# Stepwise editing of a nanobody against an arthropod fatty-acid binding protein

The starting design was a 122-residue nanobody (VHH) set against a helical patch of its target, a cytosolic fatty-acid binding proteins domain-containing protein from Arthropoda.

Target sequence: MSFVGKWKLTTQENFDDYMKAIGVGMANRMLAKAATPQVEYTVAGDNWTIVTTGLKDTTAKFKVGVEQDDETTDGRKVKTVYTLESPTKLVQKEKWDGKEATLIREVNGDELKVTITLDAVVCTRNYKRV

Starting design: QVQLQESGGGLVQAGGSLRLSCAASGTTLSSYSNGWYRQAPGKERELVASILVDGILIYADSVKGRFTISRDNAKNTVYLQMNSLKPEDTAVYYCAVWRATPYRLLDEEEYWGQGTQVTVSS

Computed backbone of the complex, before any changes:
């Protein structure tokens, strides 16, 4: 499974704009911009676990294709669903307060690209396999 | 009314030390996250050091080992001890107070001081 393993954030674009759009204050945005989190994916059939280590350690567990209630790291209470579109492409939809964000995770060899779209804002976070 | 008053800035030679203070009124610092941020000319504001509400201390990589953040709850004052100063540390330093909990980053109270200039000469 191409996602499985550990990944370290290397570069990002428009993350400040995305955080503004979801209502994160300037102090927390600058704190988050300074972080270089690591993520680890483990997969058992349709059951996925994503462990993030950094400023705040979090664990996301989900079953592909099953909508669930969740709380994001920034504190939004969302309904979210993950769809595996290919062995290398995982699409997540998050809904809260009449808004919807799409997170597209794509693996290409030792690179993982996460693209987050909310309205007109497009944020990219790039990771390398470690 | 929340007010944050920074002090302790000034001109110092490289290798020197300064201690910044941020006295708060209208709020209790120990109930919130507190931090020091800085902005150099032509650059975006960046994190220097923070004390999160859960007690975790965070430092920017560029200042680790040289700067120390601390708080005196009785004086309602947060400090930044800056040692081994470099010309790259030249900036306006801002005190910030904000609510940062695992559950509530959105729509939170956030307060900033007016800043204190630190200039490090080579």
């Amino acid at each position: 499974m191409s996602f499985v393993g550990k990944w370290k954030l290397t570069t990002q674009e428009n993350f400040d704009d995305y955080m503004k759009a979801i209502g994160v204050g300037m102090a927390n945005r600058m704190l988050a911009k300074a972080a270089t989190p690591q993520v680890e994916y483990t997969v058992a059939g349709d059951n996925w676990t994503i462990v993030t280590t950094g400023l705040k350690d979090t664990t996301a567990k989900f079953k592909v294709g099953v909508e669930q209630d969740d709380e994001t790291t920034d504190g939004r209470k969302v309904k979210t669903v993950y769809t595996l579109e290919s062995p290398t492409k995982l699409v997540q939809k998050e809904k809260w307060d009449g808004k919807e964000a799409t997170l597209i995770r794509e693996v290409n060899g030792d690179e993982l690209k996460v693209t987050i779209t909310l309205d007109a804002v497009v944020c990219t976070r790039n990771y390398k396999r470690v | 009314q929340v007010q944050l008053q920074e002090s302790g800035g000034g001109l110092v030679q490289a290798g020197g030390s300064l201690r910044l203070s941020c006295a708060a009124s209208g709020t209790t610092l120990s109930s919130y996250s507190n931090g020091w941020y800085r902005q150099a000319p032509g650059k975006e504001r960046e994190l220097v050091a923070s004390i999160l509400v859960d007690g975790i201390l965070i430092y920017a990589d560029s200042v680790k080992g040289r700067f120390t953040i601390s708080r005196d709850n009785a004086k309602n004052t947060v400090y930044l001890q800056m040692n081994s100063l470099k010309p790259e540390d030249t900036a306006v330093y801002y005190c910030a107070v904000w609510r940062a909990t695992p559950y509530r980053l959105l729509d939170e109270e956030e307060y900033w001081g007016q800043g204190t200039q630190v200039t490090v000469s080579s």

Residues are numbered sequentially along each chain, not by an antibody scheme. All structures and binding outcomes described here came from computation, and none was measured experimentally.

The nanobody's framework supplied much of the interface. Y37, R45, L47 and W112 together covered target M26, A27, M30 and L31, and E44 formed a salt bridge with target K33. In CDR2, I58 lay against target L31 and L55. In CDR3, W98 met target A27 and N28, while E110 hydrogen-bonded to the backbone of target M26 and A27. Each step edited the best design so far, called the template, and was compared with it.

## 1. Y103G

The edit Y103G removed a CDR3 tyrosine that only grazed target G75. Predicted affinity was essentially unchanged. The glycine made no lasting contact, which suggested that the ring had contributed little. The starting design remained the template.

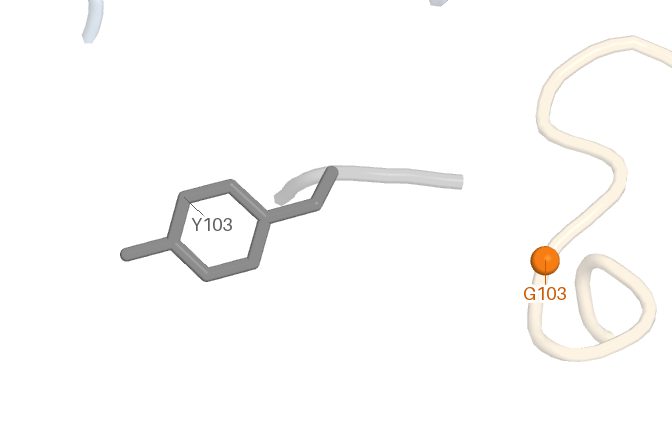
Y103G, with the old binder overlaid on the new pose, the old side chain in gray and the new in orange; target residues, blue in close-ups, are too distant to appear. Each close-up shows one of several predicted models, with close polar atoms joined by dashes; the text counts only contacts that most of the models share.

## 2. R104H+L105I

Before R104H+L105I, binder R104 had no consistent partner, and L105 brushed target G23, V24 and G25. The variant scored level with the template and was not kept. H104 just reached target D74, and I105 rested against target R76. These loop contacts apparently offered no more than the light ones they replaced.

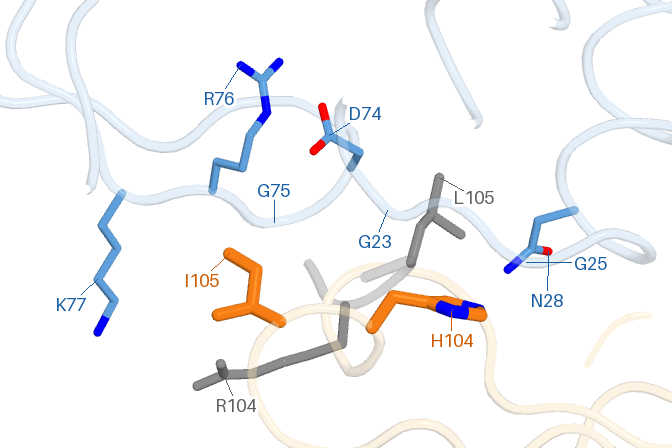
R104H+L105I near target G23, G25, D74 and R76, with the old binder overlaid on the new pose.

## 3. L105Y+E110L

L105Y+E110L replaced the leucine that skimmed target G23 to G25, together with a glutamate that lay along target G25 to A27 and hydrogen-bonded to the backbone of M26 and A27. The pair was predicted to weaken binding severely and was discarded.

No reliable pose emerged, so the new contacts could not be assessed. Target M26 and A27 begin a helix, where exposed backbone NH groups welcome a carboxylate, and leucine's side chain cannot accept hydrogen bonds. Losing this helix cap was a plausible cause, although the tyrosine could also have been responsible.

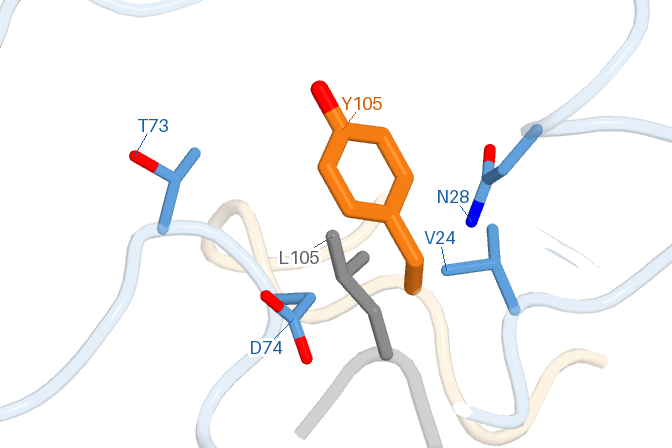
L105Y, shown with target V24, N28, T73 and D74.

## 4. A100L+P102W+D107T

A100L+P102W+D107T altered three loosely engaged CDR3 positions: A100 lightly touched target N28, P102 had no regular contact, and D107 grazed target G23. Predicted binding held steady, and the template stayed.

W102 settled against target A32, L55, K56 and T73, while L100 only brushed target N28 and L31, and T107 had no stable partner. The contacts did not explain why the added tryptophan surface brought no gain.

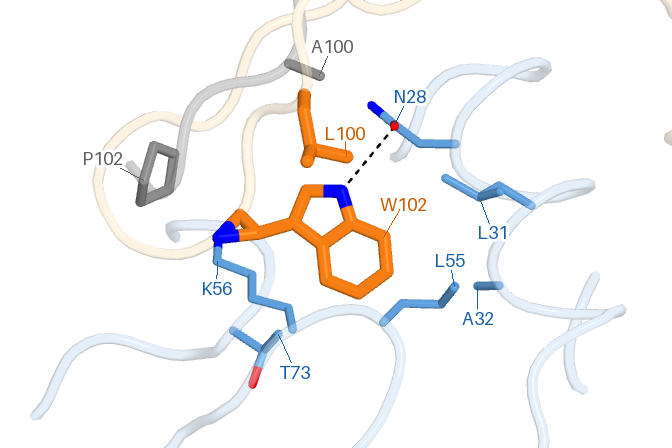
A100L+P102W beside target N28, L31, A32, L55, K56 and T73.

## 5. D107G

D107G removed the aspartate at the edge of target G23. The design scored on a par with the template and was set aside. G107 made no persistent contact. As in step 4, the negative charge at this position appeared dispensable.

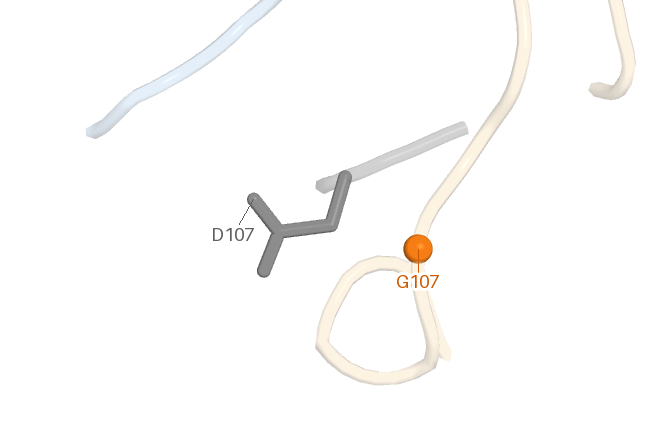
D107G, with the old binder overlaid on the new pose and no target residue near enough to draw.

## 6. Y103K

Y103K put a flexible cation in place of the tyrosine that brushed target G75. It was predicted neither to strengthen nor to weaken binding, and was not retained. The pose shifted, but the lysine found no steady partner, consistent with a tolerant position at the rim of the interface.

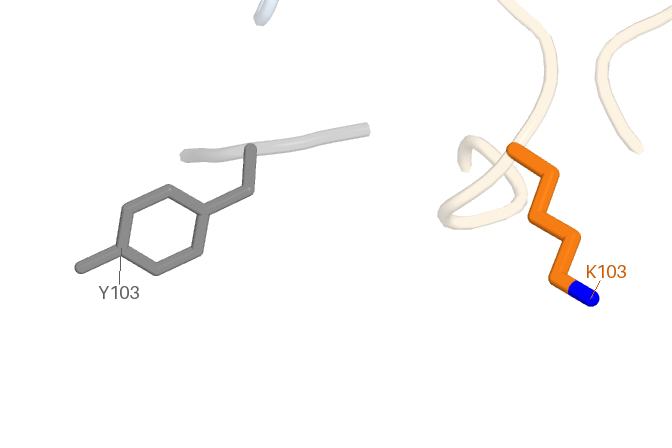
Y103K, with the old binder superimposed on the new pose and no target residue within drawing range.

## 7. W98Q+Y103R

W98Q+Y103R changed the tryptophan that rested on target A27 and hydrogen-bonded to target N28, along with the tyrosine near target G75. Predicted affinity fell, and both edits were dropped.

Q98 kept both of the tryptophan's interactions, and R103 lay against target K56, bonding to it through its own backbone. Binder R45 also gained target M30, and L105 gained target V24 and N28. The contacts alone therefore did not account for the decline. Since position 103 had tolerated other residues, loss of the aromatic ring at 98 was the likelier cause, though this step did not isolate it.

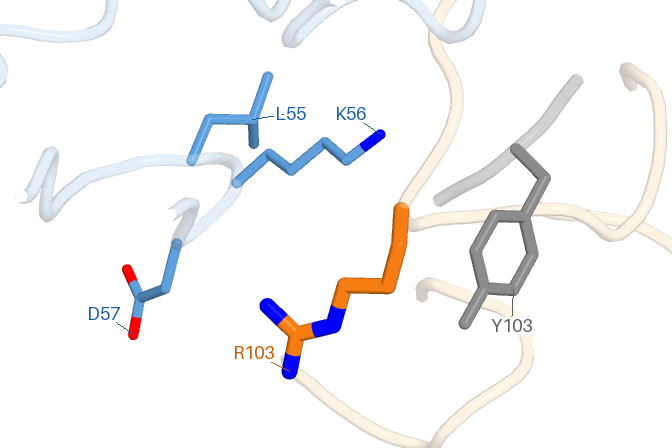
Y103R beside target L55, K56 and D57, with the old binder overlaid on the new pose.

## 8. L29I+L106I

L29I+L106I exchanged leucines in CDR1 and CDR3, neither of which regularly touched the target. The predicted stability of the complex stayed about the same, as did the template. Both isoleucines were likewise unengaged, so the altered branching probably had nothing to act on.

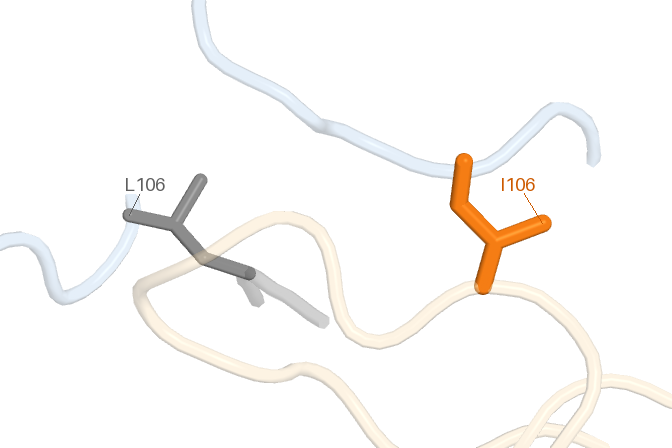
L106I, with the old binder overlaid on the new pose and no target residue close enough to show.

## 9. P102W

P102W, this time alone, replaced a proline with no lasting target contact. It scored roughly even with the template and was not adopted. The tryptophan leaned on target L55 and K56, as it had in step 4. Reaching this loop from position 102 seemed insufficient, perhaps because losing proline's rigidity offset the added contact.

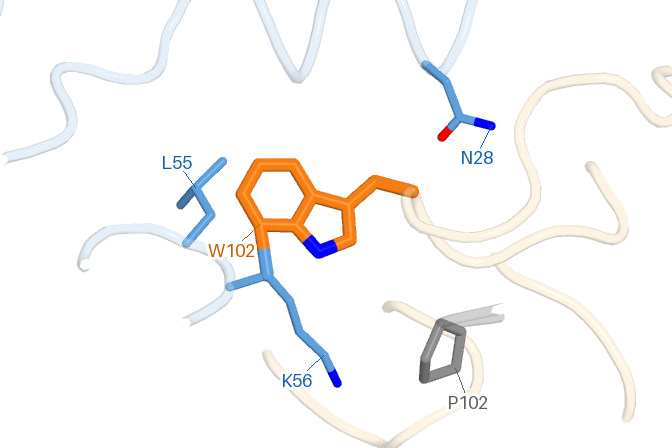
P102W near target N28, L55 and K56, with the old binder overlaid on the new pose.

## 10. W98L

W98L substituted a smaller, aliphatic side chain for the tryptophan that contacted target A27 and N28. The edit was predicted to destabilize the complex and was rejected.

L98 still touched target A27 but lacked the hydrogen bond to N28, and the pose moved. Binder I58 lost target L55, whereas R45 gained target M30, and L106 met target D74 with a hydrogen bond between their backbones. Because the glutamine variant had kept the N28 bond and still scored lower, the missing ring was the simplest explanation common to both.

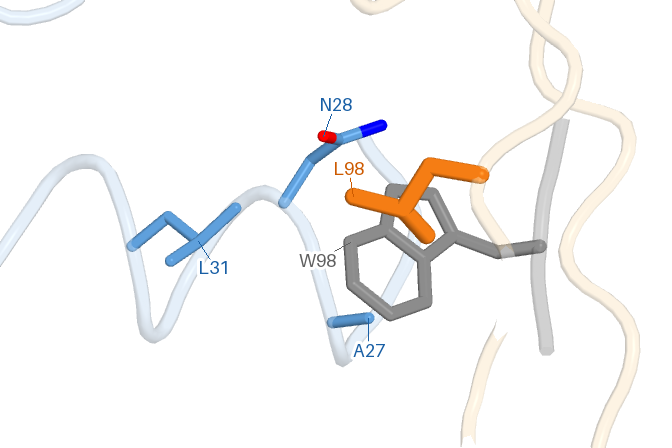
W98L with target A27, N28 and L31.

## 11. I56R+T101F

I56R+T101F enlarged one residue in CDR2 and one in CDR3, neither previously in steady contact with the target. Together they were predicted to boost binding, and the variant became the template.

R56 lay against target L55 and hydrogen-bonded to the backbone of target G54 and L55. F101 fitted among target N28, L31, L55 and K56, between helix and loop. Arginine suits exposed loop carbonyls, and a phenyl ring can cover leucines and the aliphatic stem of a lysine, so either edit could have helped. The gain came even though binder E44 now approached the like-charged target D16.

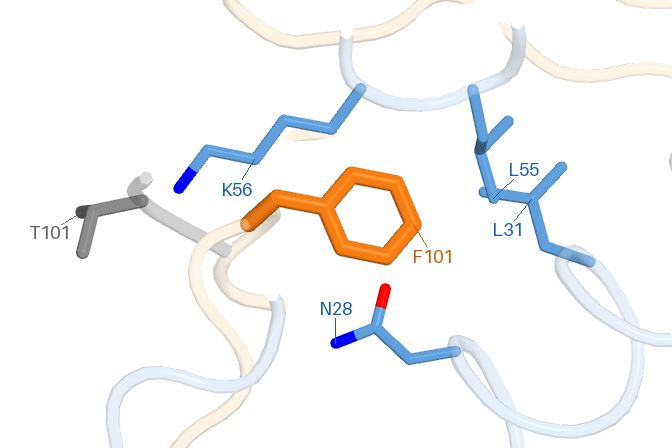
T101F among target N28, L31, L55 and K56.

## 12. A100F+Y103G+E110D

A100F+Y103G+E110D changed an alanine that grazed target N28, a tyrosine now without a regular partner, and the glutamate lying along target G25 to A27. Predicted affinity rose, and all three edits were carried forward.

F100 reached target L31, L55 and K56, while G103 only skimmed target D74 and G75. D110 gave up the glutamate's packing but preserved its hydrogen bonds to the backbone of target M26 and A27. Y103G had been neutral on the earlier template, so the new ring or the shorter helix cap probably supplied the benefit, but their effects could not be separated.

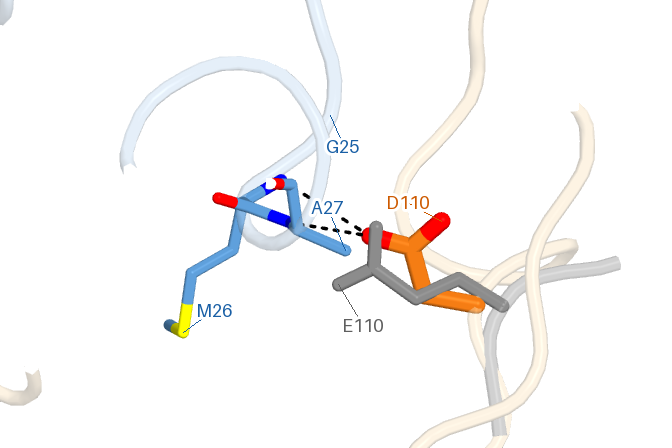
E110D beside target G25, M26 and A27.

## 13. W98Y

W98Y again replaced the tryptophan that sat on target A27 and hydrogen-bonded to target N28. This single edit scored above the template, and the variant took its place.

Y98 lay across target A27, N28 and L31 without that hydrogen bond. Elsewhere, binder L47 gained target M30, and R104 met target G23 and bonded to the backbone of target I22. Taken with the glutamine and leucine variants, this suggested that an aromatic face against the helix mattered more than the bond to N28, and that tyrosine fitted the remodelled CDR3 better than tryptophan did.

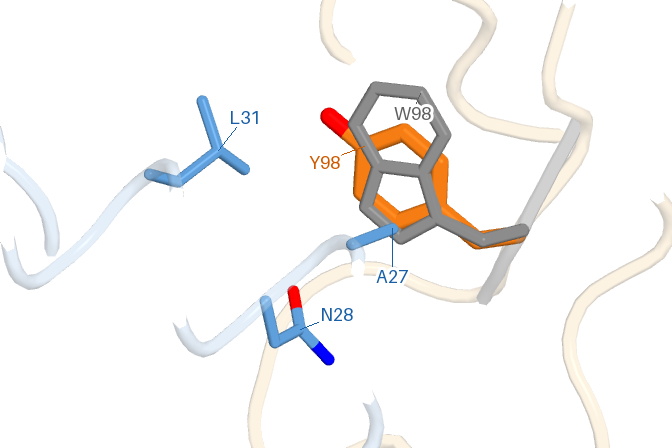
W98Y with target A27, N28 and L31.

## 14. S31T+I58F

S31T+I58F altered an unengaged CDR1 serine and the CDR2 isoleucine that rested on target L31. Predicted affinity hardly moved, so the template was retained.

T31 made no steady contact, whereas F58 spread over target L31, A34, A35 and L55. Binder L47 also reached target A34, and the backbone of F101 bonded to target N28. Why this broader interface gave no advantage was not evident from the contacts.

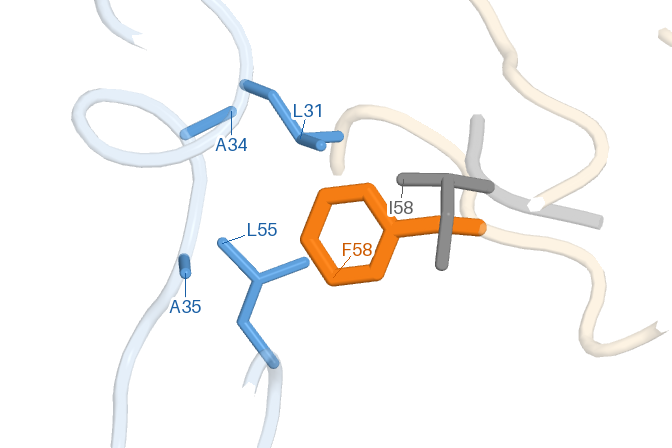
I58F with target L31, A34, A35 and L55.

## 15. L52R

L52R placed an arginine at a CDR2 position in slight contact with target L31 and L55. The variant scored about the same as the template and was not kept. R52 hydrogen-bonded to the backbone of target L55, but binder R56 lost its own bond there. One arginine appeared simply to have taken over from the other.

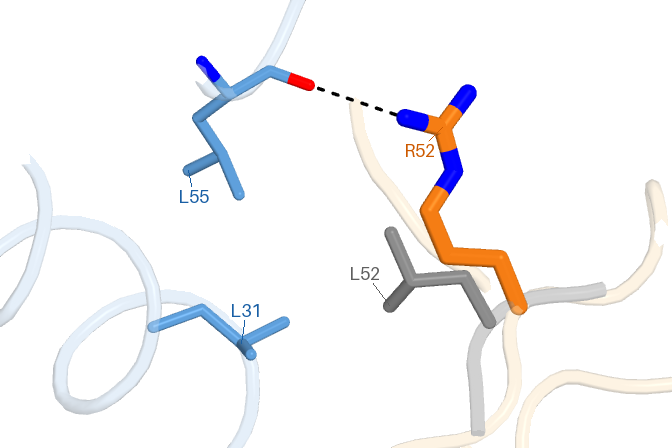
L52R near target L31 and L55.

## The final design and what the target favors

The best design was the template from step 13, carrying I56R+W98Y+A100F+T101F+Y103G+E110D. It scored far above the starting design, and its interface was predicted with confidence.

Final design: QVQLQESGGGLVQAGGSLRLSCAASGTTLSSYSNGWYRQAPGKERELVASILVDGRLIYADSVKGRFTISRDNAKNTVYLQMNSLKPEDTAVYYCAVYRFFPGRLLDEEDYWGQGTQVTVSS

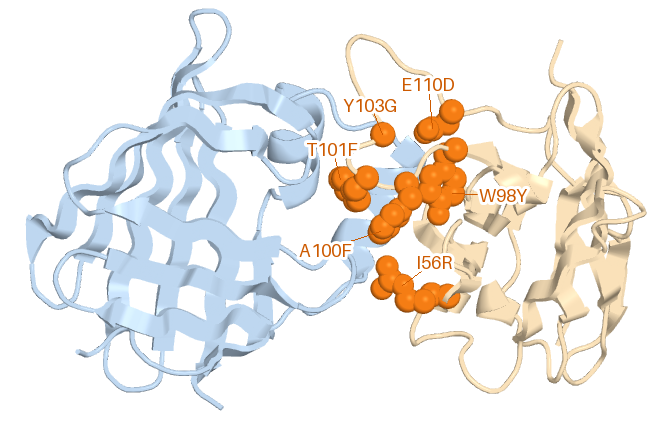
The whole final complex, with the target in pale blue, the binder in pale orange and side chains that differ from the start as orange spheres.

The predictions favored a binder that held the target helix from M26 to K33 and reached the loops beside it. Framework residues Y37, R45, L47 and W112 covered the helix's nonpolar face, and E44 paired with target K33, although none of these was varied. Position 98 did best with an aromatic ring, preferably tyrosine. Position 110 appeared to need a carboxylate for the backbone at the start of the helix.

The favored design also carried phenylalanines at 100 and 101 and an arginine at 56, none tested alone. In the final model, F100 covered target L31, L55 and K56, F101 had moved against target V24, N28, A32, T73 and D74, and R56 bonded to the backbone of target G54 and L55. The unchanged binder R104 formed a salt bridge with target D74.

Extra bulk at binder positions 58 or 102, a second arginine for the same backbone site, and conservative edits away from the interface offered no predicted gain. The changes that the predictions argued against were a nonaromatic residue at 98 and, most strongly, a hydrophobic replacement for the acid at 110, at least when combined with L105Y.